Nanobody mutants against Coenzyme PQQ synthesis protein D

The starting design is a 121-residue nanobody that lays its CDR3 along a strand of the target, Coenzyme PQQ synthesis protein D from the Terrabacteria group, and against the neighbouring helices. All structures and binding effects described here are computed, and none is measured.

Target sequence: MKIKIKEGFLLRKVAGDHVVVPVGEAGKVFHGMIRLNDTGAFLWEQCRKETTKEQVLQAMAEKYEVDESVAADDLDRFLQQLRNAEILEETNE

Starting nanobody: QVQLVETGGGLVQPGGSLRLSCTASGFTSTNSRSNWVRQAPGKGLEWLSSIDDRSGSTLYADSVKGRFTISRDNAKNTLYLQMNSLQPDDTAVYFCAKAVLNVPLMETIYWGQGTQVTVSS

The two are predicted to dock like this:
Amino acid sequence: MKIKIKEGFLLRKVAGDHVVVPVGEAGKVFHGMIRLNDTGAFLWEQCRKETTKEQVLQAMAEKYEVDESVAADDLDRFLQQLRNAEILEETNE
Amino acid sequence: QVQLVETGGGLVQPGGSLRLSCTASGFTSTNSRSNWVRQAPGKGLEWLSSIDDRSGSTLYADSVKGRFTISRDNAKNTLYLQMNSLQPDDTAVYFCAKAVLNVPLMETIYWGQGTQVTVSS
């Protein structure tokens, strides 16, 4: 399964926080904003271009010393929030 | 789809009361904080009150403390703002906003379209 964040979302670092805002047409369907910590911003960037959950887990393992099951749980929750907001594209191969 | 929809605005005389409602749908987490915010004509956003969606703990801005009451009905997924002793400078568009905390990585803040409150003779 391939995953990608939809077009139209802009990530900015503001006063030490990472903030995502919709621009253009995305603002018509998503009425909100997202605040991310450093790890969340990292995952956002991994998902900005088409990727897989496995590739993102690999990237987490290379960047962080974290238990594999904790990393997988964190990623699942991150992806589920993107799905709930309808900003995650998922494509079966 | 996540949605917040405000209702209950309208025209009211000075000294009057209104109760605003905000119906939430599509939310799967209870780890969140619900807020009321307003924007008066030509002014910026003013935070009014918040409630922790789990504990029920409330906070109020000094400008509305004692006049406004935030509450929730969890069975109806509805947030309320009871506004008493309304004055003309309470005229504004009132928004509800919900901050969903996905610890440790992500907080998502949603808002609705707003409901107009006009306090005038």
């Amino acid at each position: 399964m391939k995953i990608k964040i939809k077009e139209g979302f802009l990530l900015r670092k503001v006063a030490g926080d990472h903030v995502v805002v919709p621009v253009g047409e995305a603002g018509k369907v998503f009425h909100g904003m997202i605040r991310l910590n450093d790890t969340g911003a990292f995952l956002w960037e991994q998902c900005r271009k088409e990727t897989t959950k496995e590739q993102v887990l690999q990237a987490m393992a290379e960047k962080y010393e974290v238990d594999e099951s904790v990393a997988a749980d964190d990623l699942d929750r991150f992806l589920q929030q993107l799905r709930n907001a309808e900003i995650l594209e998922e494509t079966n191969e | 789809q996540v949605q917040l929809v405000e209702t209950g605005g309208g025209l009211v005389q000075p000294g009057g009361s209104l109760r605003l409602s905000c119906t939430a749908s599509g939310f799967t987490s209870t780890n969140s904080r619900s807020n009321w915010v307003r924007q008066a004509p030509g002014k910026g956003l003013e935070w009014l009150s918040s409630i922790d969606d789990r504990s029920g703990s409330t906070l109020y801005a000094d400008s509305v403390k004692g006049r406004f009451t935030i509450s929730r009905d969890n069975a109806k997924n509805t947030l309320y703002l009871q506004m008493n002793s309304l004055q003309p400078d309470d005229t504004a568009v009132y928004f509800c906003a919900k901050a969903v905390l996905n610890v440790p990585l992500m907080e998502t803040i949603y808002w609705g379209q707003g409901t107009q409150v006009t306090v005038s003779s």

Numbering runs sequentially along each chain and follows no antibody scheme. The binder's Leu105, Glu107, Ile109 and framework Trp111 pair backbone to backbone with the target's Asn37, Arg35, Met33 and His31, respectively, and Glu107 also forms a salt bridge with that arginine. Binder Met106 nestles between strand and helix, while Thr108 and Tyr110 lean on target Phe30. Binder Asn102 hydrogen-bonds to target Gln81, and binder Gln1 reaches target Val29 and Glu86.

Each mutant is compared with the parent sequence, meaning the best design up to that point.

Is Y110K predicted to be a gain, a loss or neutral for binding? A loss, so the parent sequence stays. The binder's Tyr110 rests against Phe30 in a target loop, whereas the lysine mutant cannot be placed reliably. A flexible, charged side chain is probably a poor substitute for a ring beside phenylalanine.

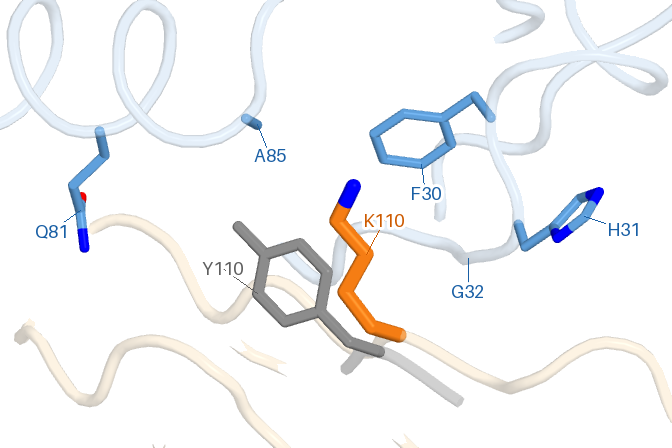
Y110K is shown near target Phe30, His31 and Ala85, with the old side chain gray, the new one orange and target residues blue. The close-ups each come from a single predicted structure, whose polar contacts are dashed; the description keeps to bonds found in a majority of the models.

Should P104H, L105S and Y110T go forward together? No; they are predicted to undermine binding severely. In the parent sequence, the backbones of Pro104 and Leu105 bond to target Asn37, the leucine touches target Thr39 and Asp74, and Tyr110 meets target Phe30. The mutant has no dependable pose. Lost nonpolar packing is a plausible cause, but no single mutation can be blamed.

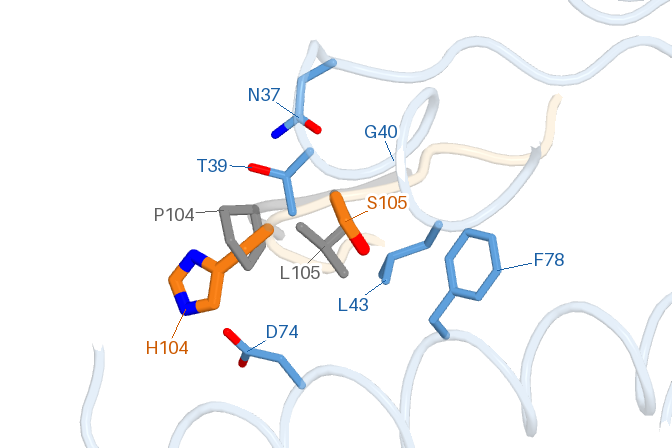
L105S and P104H are shown with target Asn37, Thr39 and Asp74.

Is V103I likely to strengthen binding? No, it is predicted to be neutral and is not kept. The binder's Val103 only grazes target Arg77, while the larger isoleucine settles against Arg77, Phe78 and Gln81 on that helix. The added contact brings no evident benefit.

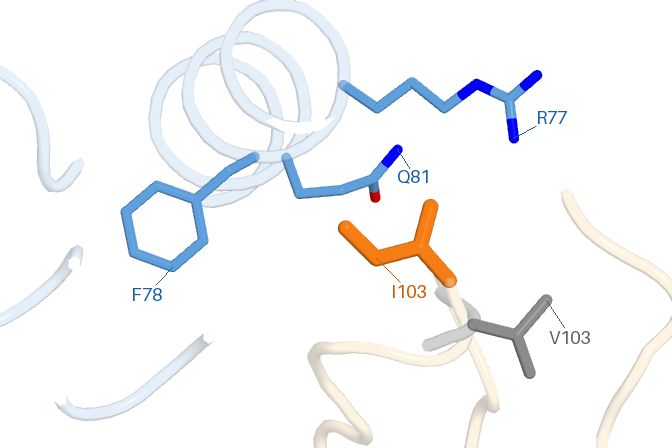
V103I is shown beside target Arg77, Phe78 and Gln81.

Is the nanobody a worse binder after V103A, M106Y and E107A? Yes, far worse in the prediction, and all are dropped. They replace the valine near target Arg77, the methionine between the target's strand and helix, and the glutamate that pairs with target Arg35. Alanine cannot keep that salt bridge, but the mutant's placement is uncertain and this comparison cannot separate the effects.

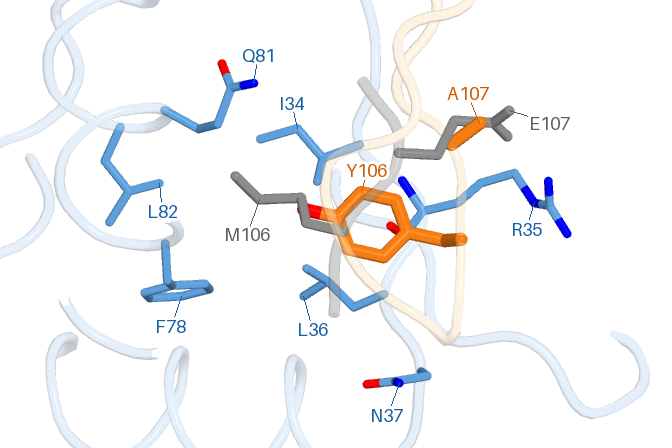
M106Y and E107A are laid onto the parent's pose near target Ile34, Arg35, Leu36 and Phe78.

If M106Y were the only difference from the parent sequence, would binding remain the same? No, it is predicted to fall sharply, so methionine stays. Binder Met106 fits among the target's Ile34 and Leu36 on the strand and Phe78, Gln81 and Leu82 on the helix. Tyrosine yields no trustworthy pose; its rigid ring and hydroxyl may not suit this largely nonpolar pocket. This mutation could account for much of the preceding loss, though that does not clear the other two.

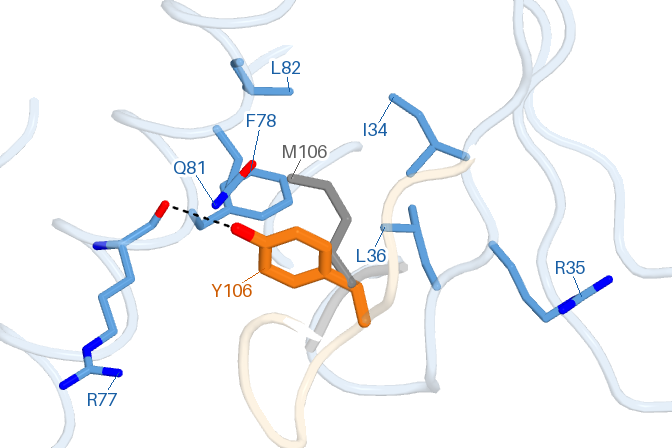
M106Y is shown among target Ile34, Leu36, Phe78 and Leu82.

Would V100K leave the nanobody binding any differently? Yes, it is expected to bind more weakly, and valine is retained. Binder Val100 scarcely reaches target Gln81, and the mutant's position is unresolved, so the contacts do not explain the loss.

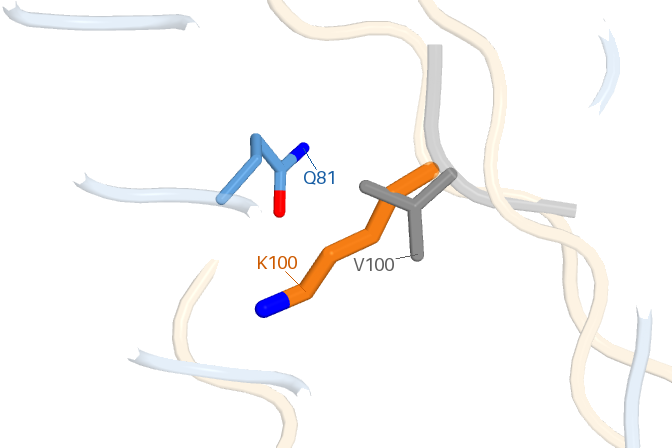
V100K is shown near target Gln81.

Does M106V count as a gain, a loss or neutral? A predicted loss, and it is set aside. Valine is nonpolar but short and branched near the backbone, so it probably cannot span the pocket from target Ile34 to Phe78 as methionine does. There is no reliable mutant structure to confirm this.

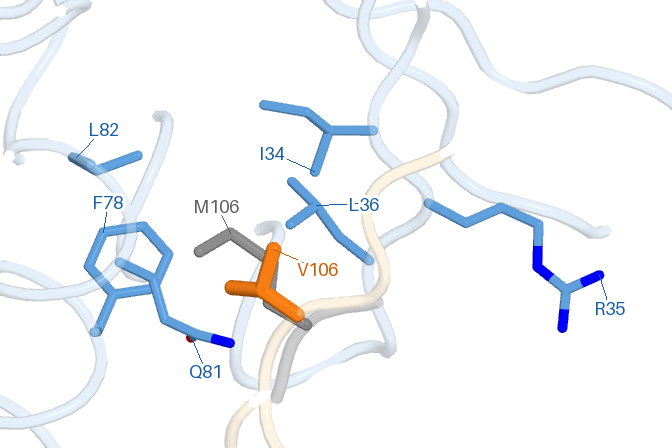
M106V is shown with target Ile34, Leu36, Phe78 and Leu82.

Should N102D go into affinity maturation? Yes; it is predicted to boost binding greatly and joins the parent sequence. Binder Asn102 touches and hydrogen-bonds to target Gln81; aspartate keeps the packing and bonds through its backbone. The binder's Thr108 and the backbone of Val103 also gain bonds to Gln81, and Val103 closes on target Arg77, while binder Pro104 loses its bond to target Asn37. The gain may come from CDR3 settling more closely around that glutamine.

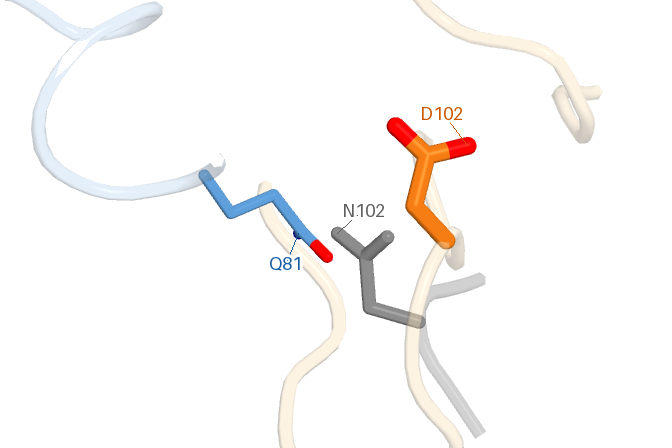
N102D is shown beside target Gln81.

Are M106D, E107W and I109Q together likely to strengthen binding? No, they are predicted to weaken it greatly and are discarded. In the parent sequence, Met106 fills the pocket, Glu107 pairs with target Arg35, and Ile109 lies on target Met33. No convincing pose emerges for the mutant. Putting a charge in the pocket, removing the salt bridge and making a nonpolar contact polar could each contribute.

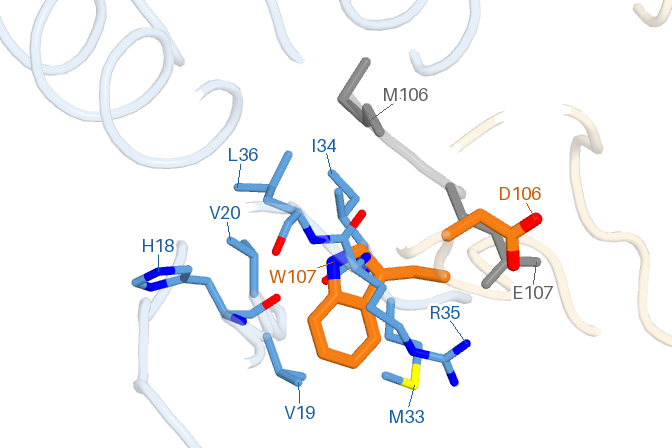
E107W and M106D are laid onto the parent's pose near target Met33, Ile34, Arg35 and Leu36.

With Asp102 in place, is the nanobody a worse binder after V103I? No, predicted binding is about the same, and valine stays. Isoleucine keeps contact with target Arg77 and adds Asp74, but the hydrogen bonds from binder positions 102, 103 and 108 to target Gln81 disappear. This cautions against crediting those bonds alone for the effect of N102D.

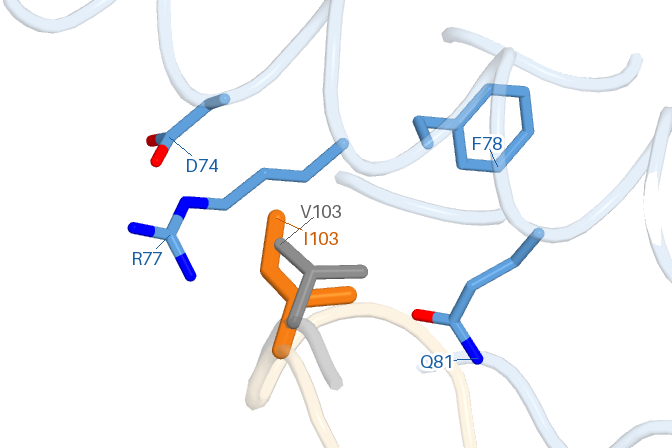
V103I is shown with target Asp74, Arg77, Phe78 and Gln81.

If M106A were the only change, would binding remain the same? No, it is computed to decrease, so the parent sequence stands. Alanine keeps the backbone bond to target Gln81 but gives up all the pocket packing, and binder Val103 loses its own bond to Gln81. Alongside valine and tyrosine, this suggests that the pocket needs a side chain that is both long and pliable.

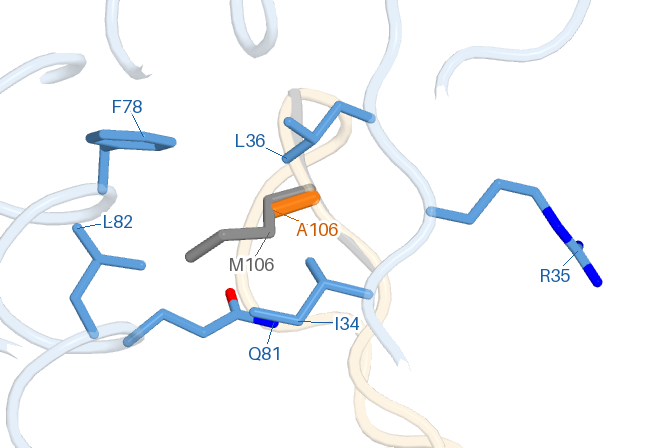
M106A is shown among target Ile34, Leu36, Phe78, Gln81 and Leu82.

Would T28S leave the nanobody binding any differently? No, essentially no differently in the prediction, and it is not adopted. At this CDR1 position both threonine and serine hydrogen-bond to target Asn84, so the methyl group appears dispensable. Binder Val103 loses its backbone bond to target Gln81 without evident cost.

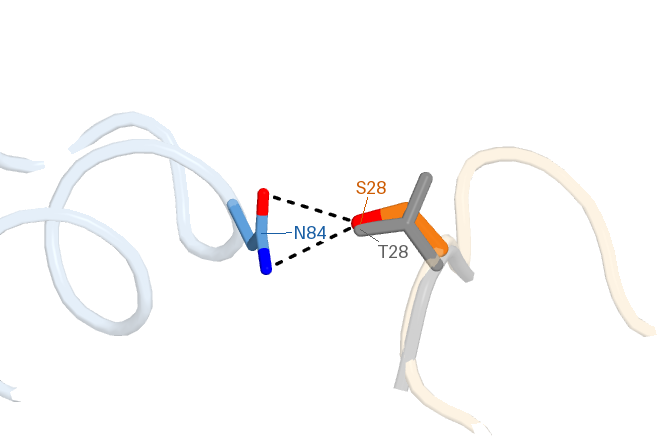
T28S is shown beside target Asn84.

Is L101T a gain, a loss or neutral? A predicted gain, and it joins N102D in the parent sequence. Both leucine and the smaller, more polar threonine merely brush target Gln81 from this CDR3 position, so the contacts leave the improvement unexplained.

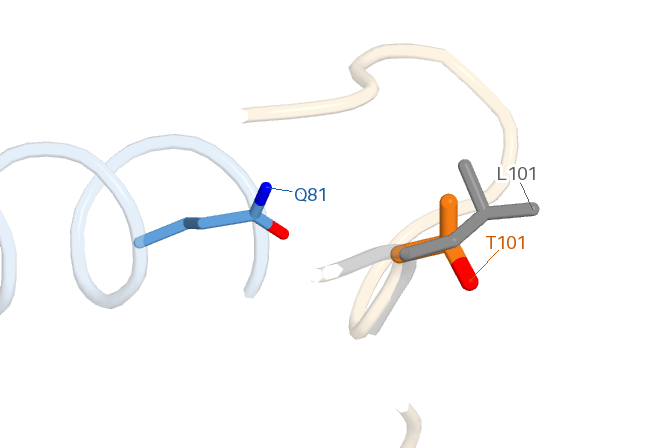
L101T is shown near target Gln81.

Should V103S, P104T and L105Y go forward together? Yes; they are predicted to improve binding, and all enter the parent sequence. Binder Tyr105 keeps leucine's backbone bond to target Asn37 and its contact with Thr39. It also lies against the target's Asn37, Gly40, Leu43, Met60, Asp74 and Phe78, and hydrogen-bonds to Asp74. Binder Ser103 retains valine's contacts except with target Asp74, and binder Thr104 gains a backbone bond to target Asn37. Fuller packing against the helices may help, but the credit belongs to the set.

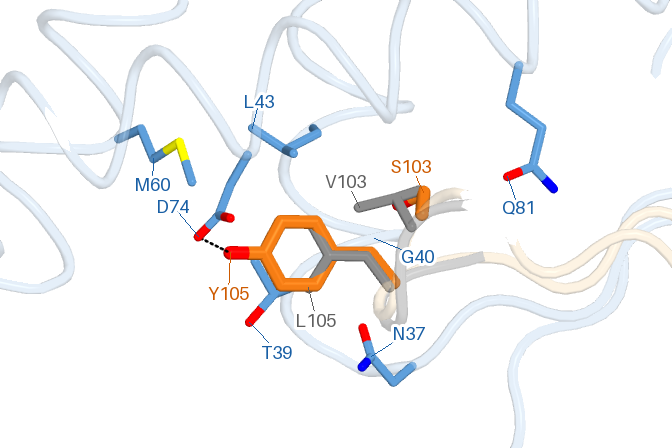
L105Y and V103S are shown with target Asn37, Thr39, Leu43, Met60, Asp74 and Gln81.

Is S103A likely to strengthen binding? No, it is modelled as neutral, and serine remains. Alanine keeps the contact with target Arg77 and the backbone bond to Gln81, and trades packing against Phe78 for Gln81. Binder Thr108 also gains packing there, while Thr104 loses its bond to target Asn37 and binder Tyr105 loses touch with target Met60 and Phe78. The serine hydroxyl seems unnecessary.

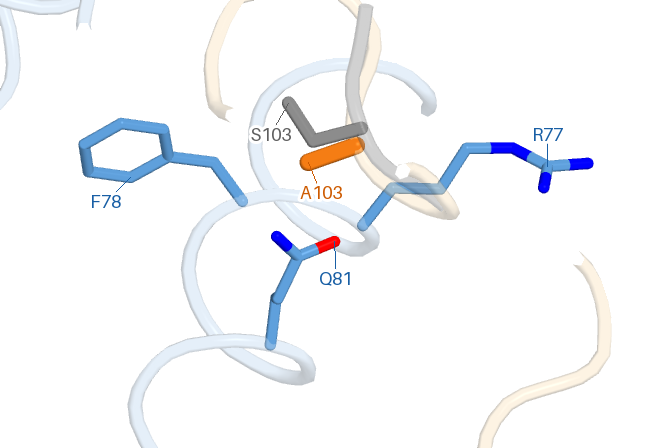
S103A is shown beside target Arg77, Phe78 and Gln81.

Is the nanobody a worse binder after Y105L? No, it is predicted to bind about the same, and the parent sequence is unchanged. Leucine keeps the backbone pairing and touches target Asn37, Thr39 and Phe78, but misses Gly40, Leu43, Met60 and Asp74. Binder Trp111 gains contact with target His31, and binder Ser103 loses target Phe78. Tyrosine's wider reach therefore does not by itself explain the triple mutant's gain.

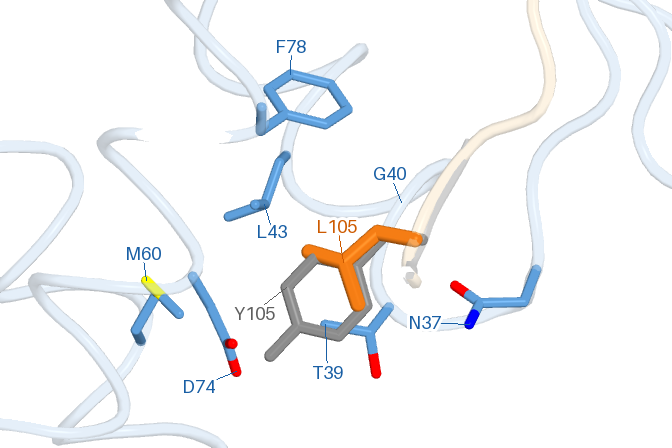
Y105L is shown with target Asn37, Thr39, Asp74 and Phe78.

If Y105F were the only difference, would binding remain the same? Yes, about the same by prediction, so tyrosine stays. Phenylalanine preserves most of the packing but loses target Met60 and the hydrogen bond to Asp74, while binder Trp111 again gains target His31. As with leucine, that hydrogen bond appears optional.

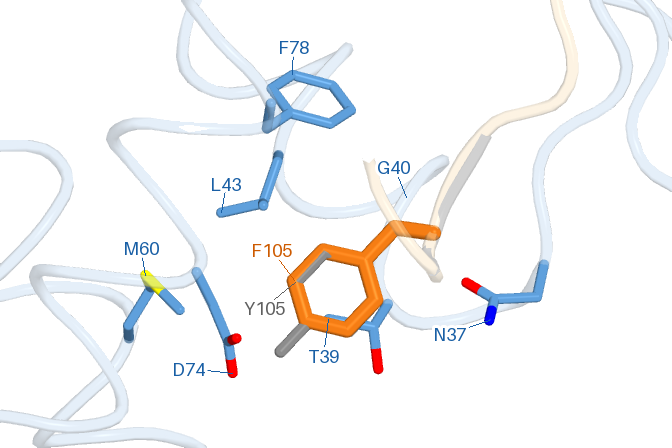
Y105F is shown with target Thr39, Leu43, Met60, Asp74 and Phe78.

The best design in the series carries L101T, N102D, V103S, P104T and L105Y. It is predicted to bind far better than the start, and its interface is modelled with confidence.

Final nanobody: QVQLVETGGGLVQPGGSLRLSCTASGFTSTNSRSNWVRQAPGKGLEWLSSIDDRSGSTLYADSVKGRFTISRDNAKNTLYLQMNSLQPDDTAVYFCAKAVTDSTYMETIYWGQGTQVTVSS

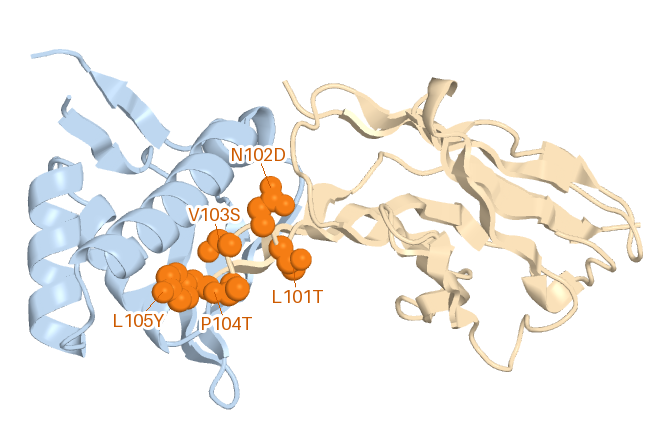
The final complex is shown with the target pale blue, the binder pale orange and the side chains that differ from the start as orange spheres.

Against this target, the predictions favor a binder whose positions 105, 107, 109 and 111 pair with the target backbone from Asn37 to His31. The clearest side-chain preference is for methionine at binder position 106, in the pocket lined by target Ile34, Leu36, Phe78 and Leu82. Tyrosine at binder 110 is preferred to lysine beside target Phe30. The binder's Glu107 and Ile109 suit target Arg35 and Met33 chemically, although neither is mutated alone.

Near target Gln81, the predictions favor aspartate at binder 102 and threonine at 101. Binder position 105 accepts tyrosine, phenylalanine or leucine, position 103 tolerates modest changes among uncharged side chains, and position 28 takes threonine or serine. They argue against shortening Met106 or replacing it with tyrosine, against lysine at binder 100 or 110, and against assuming that more contacts mean stronger predicted binding.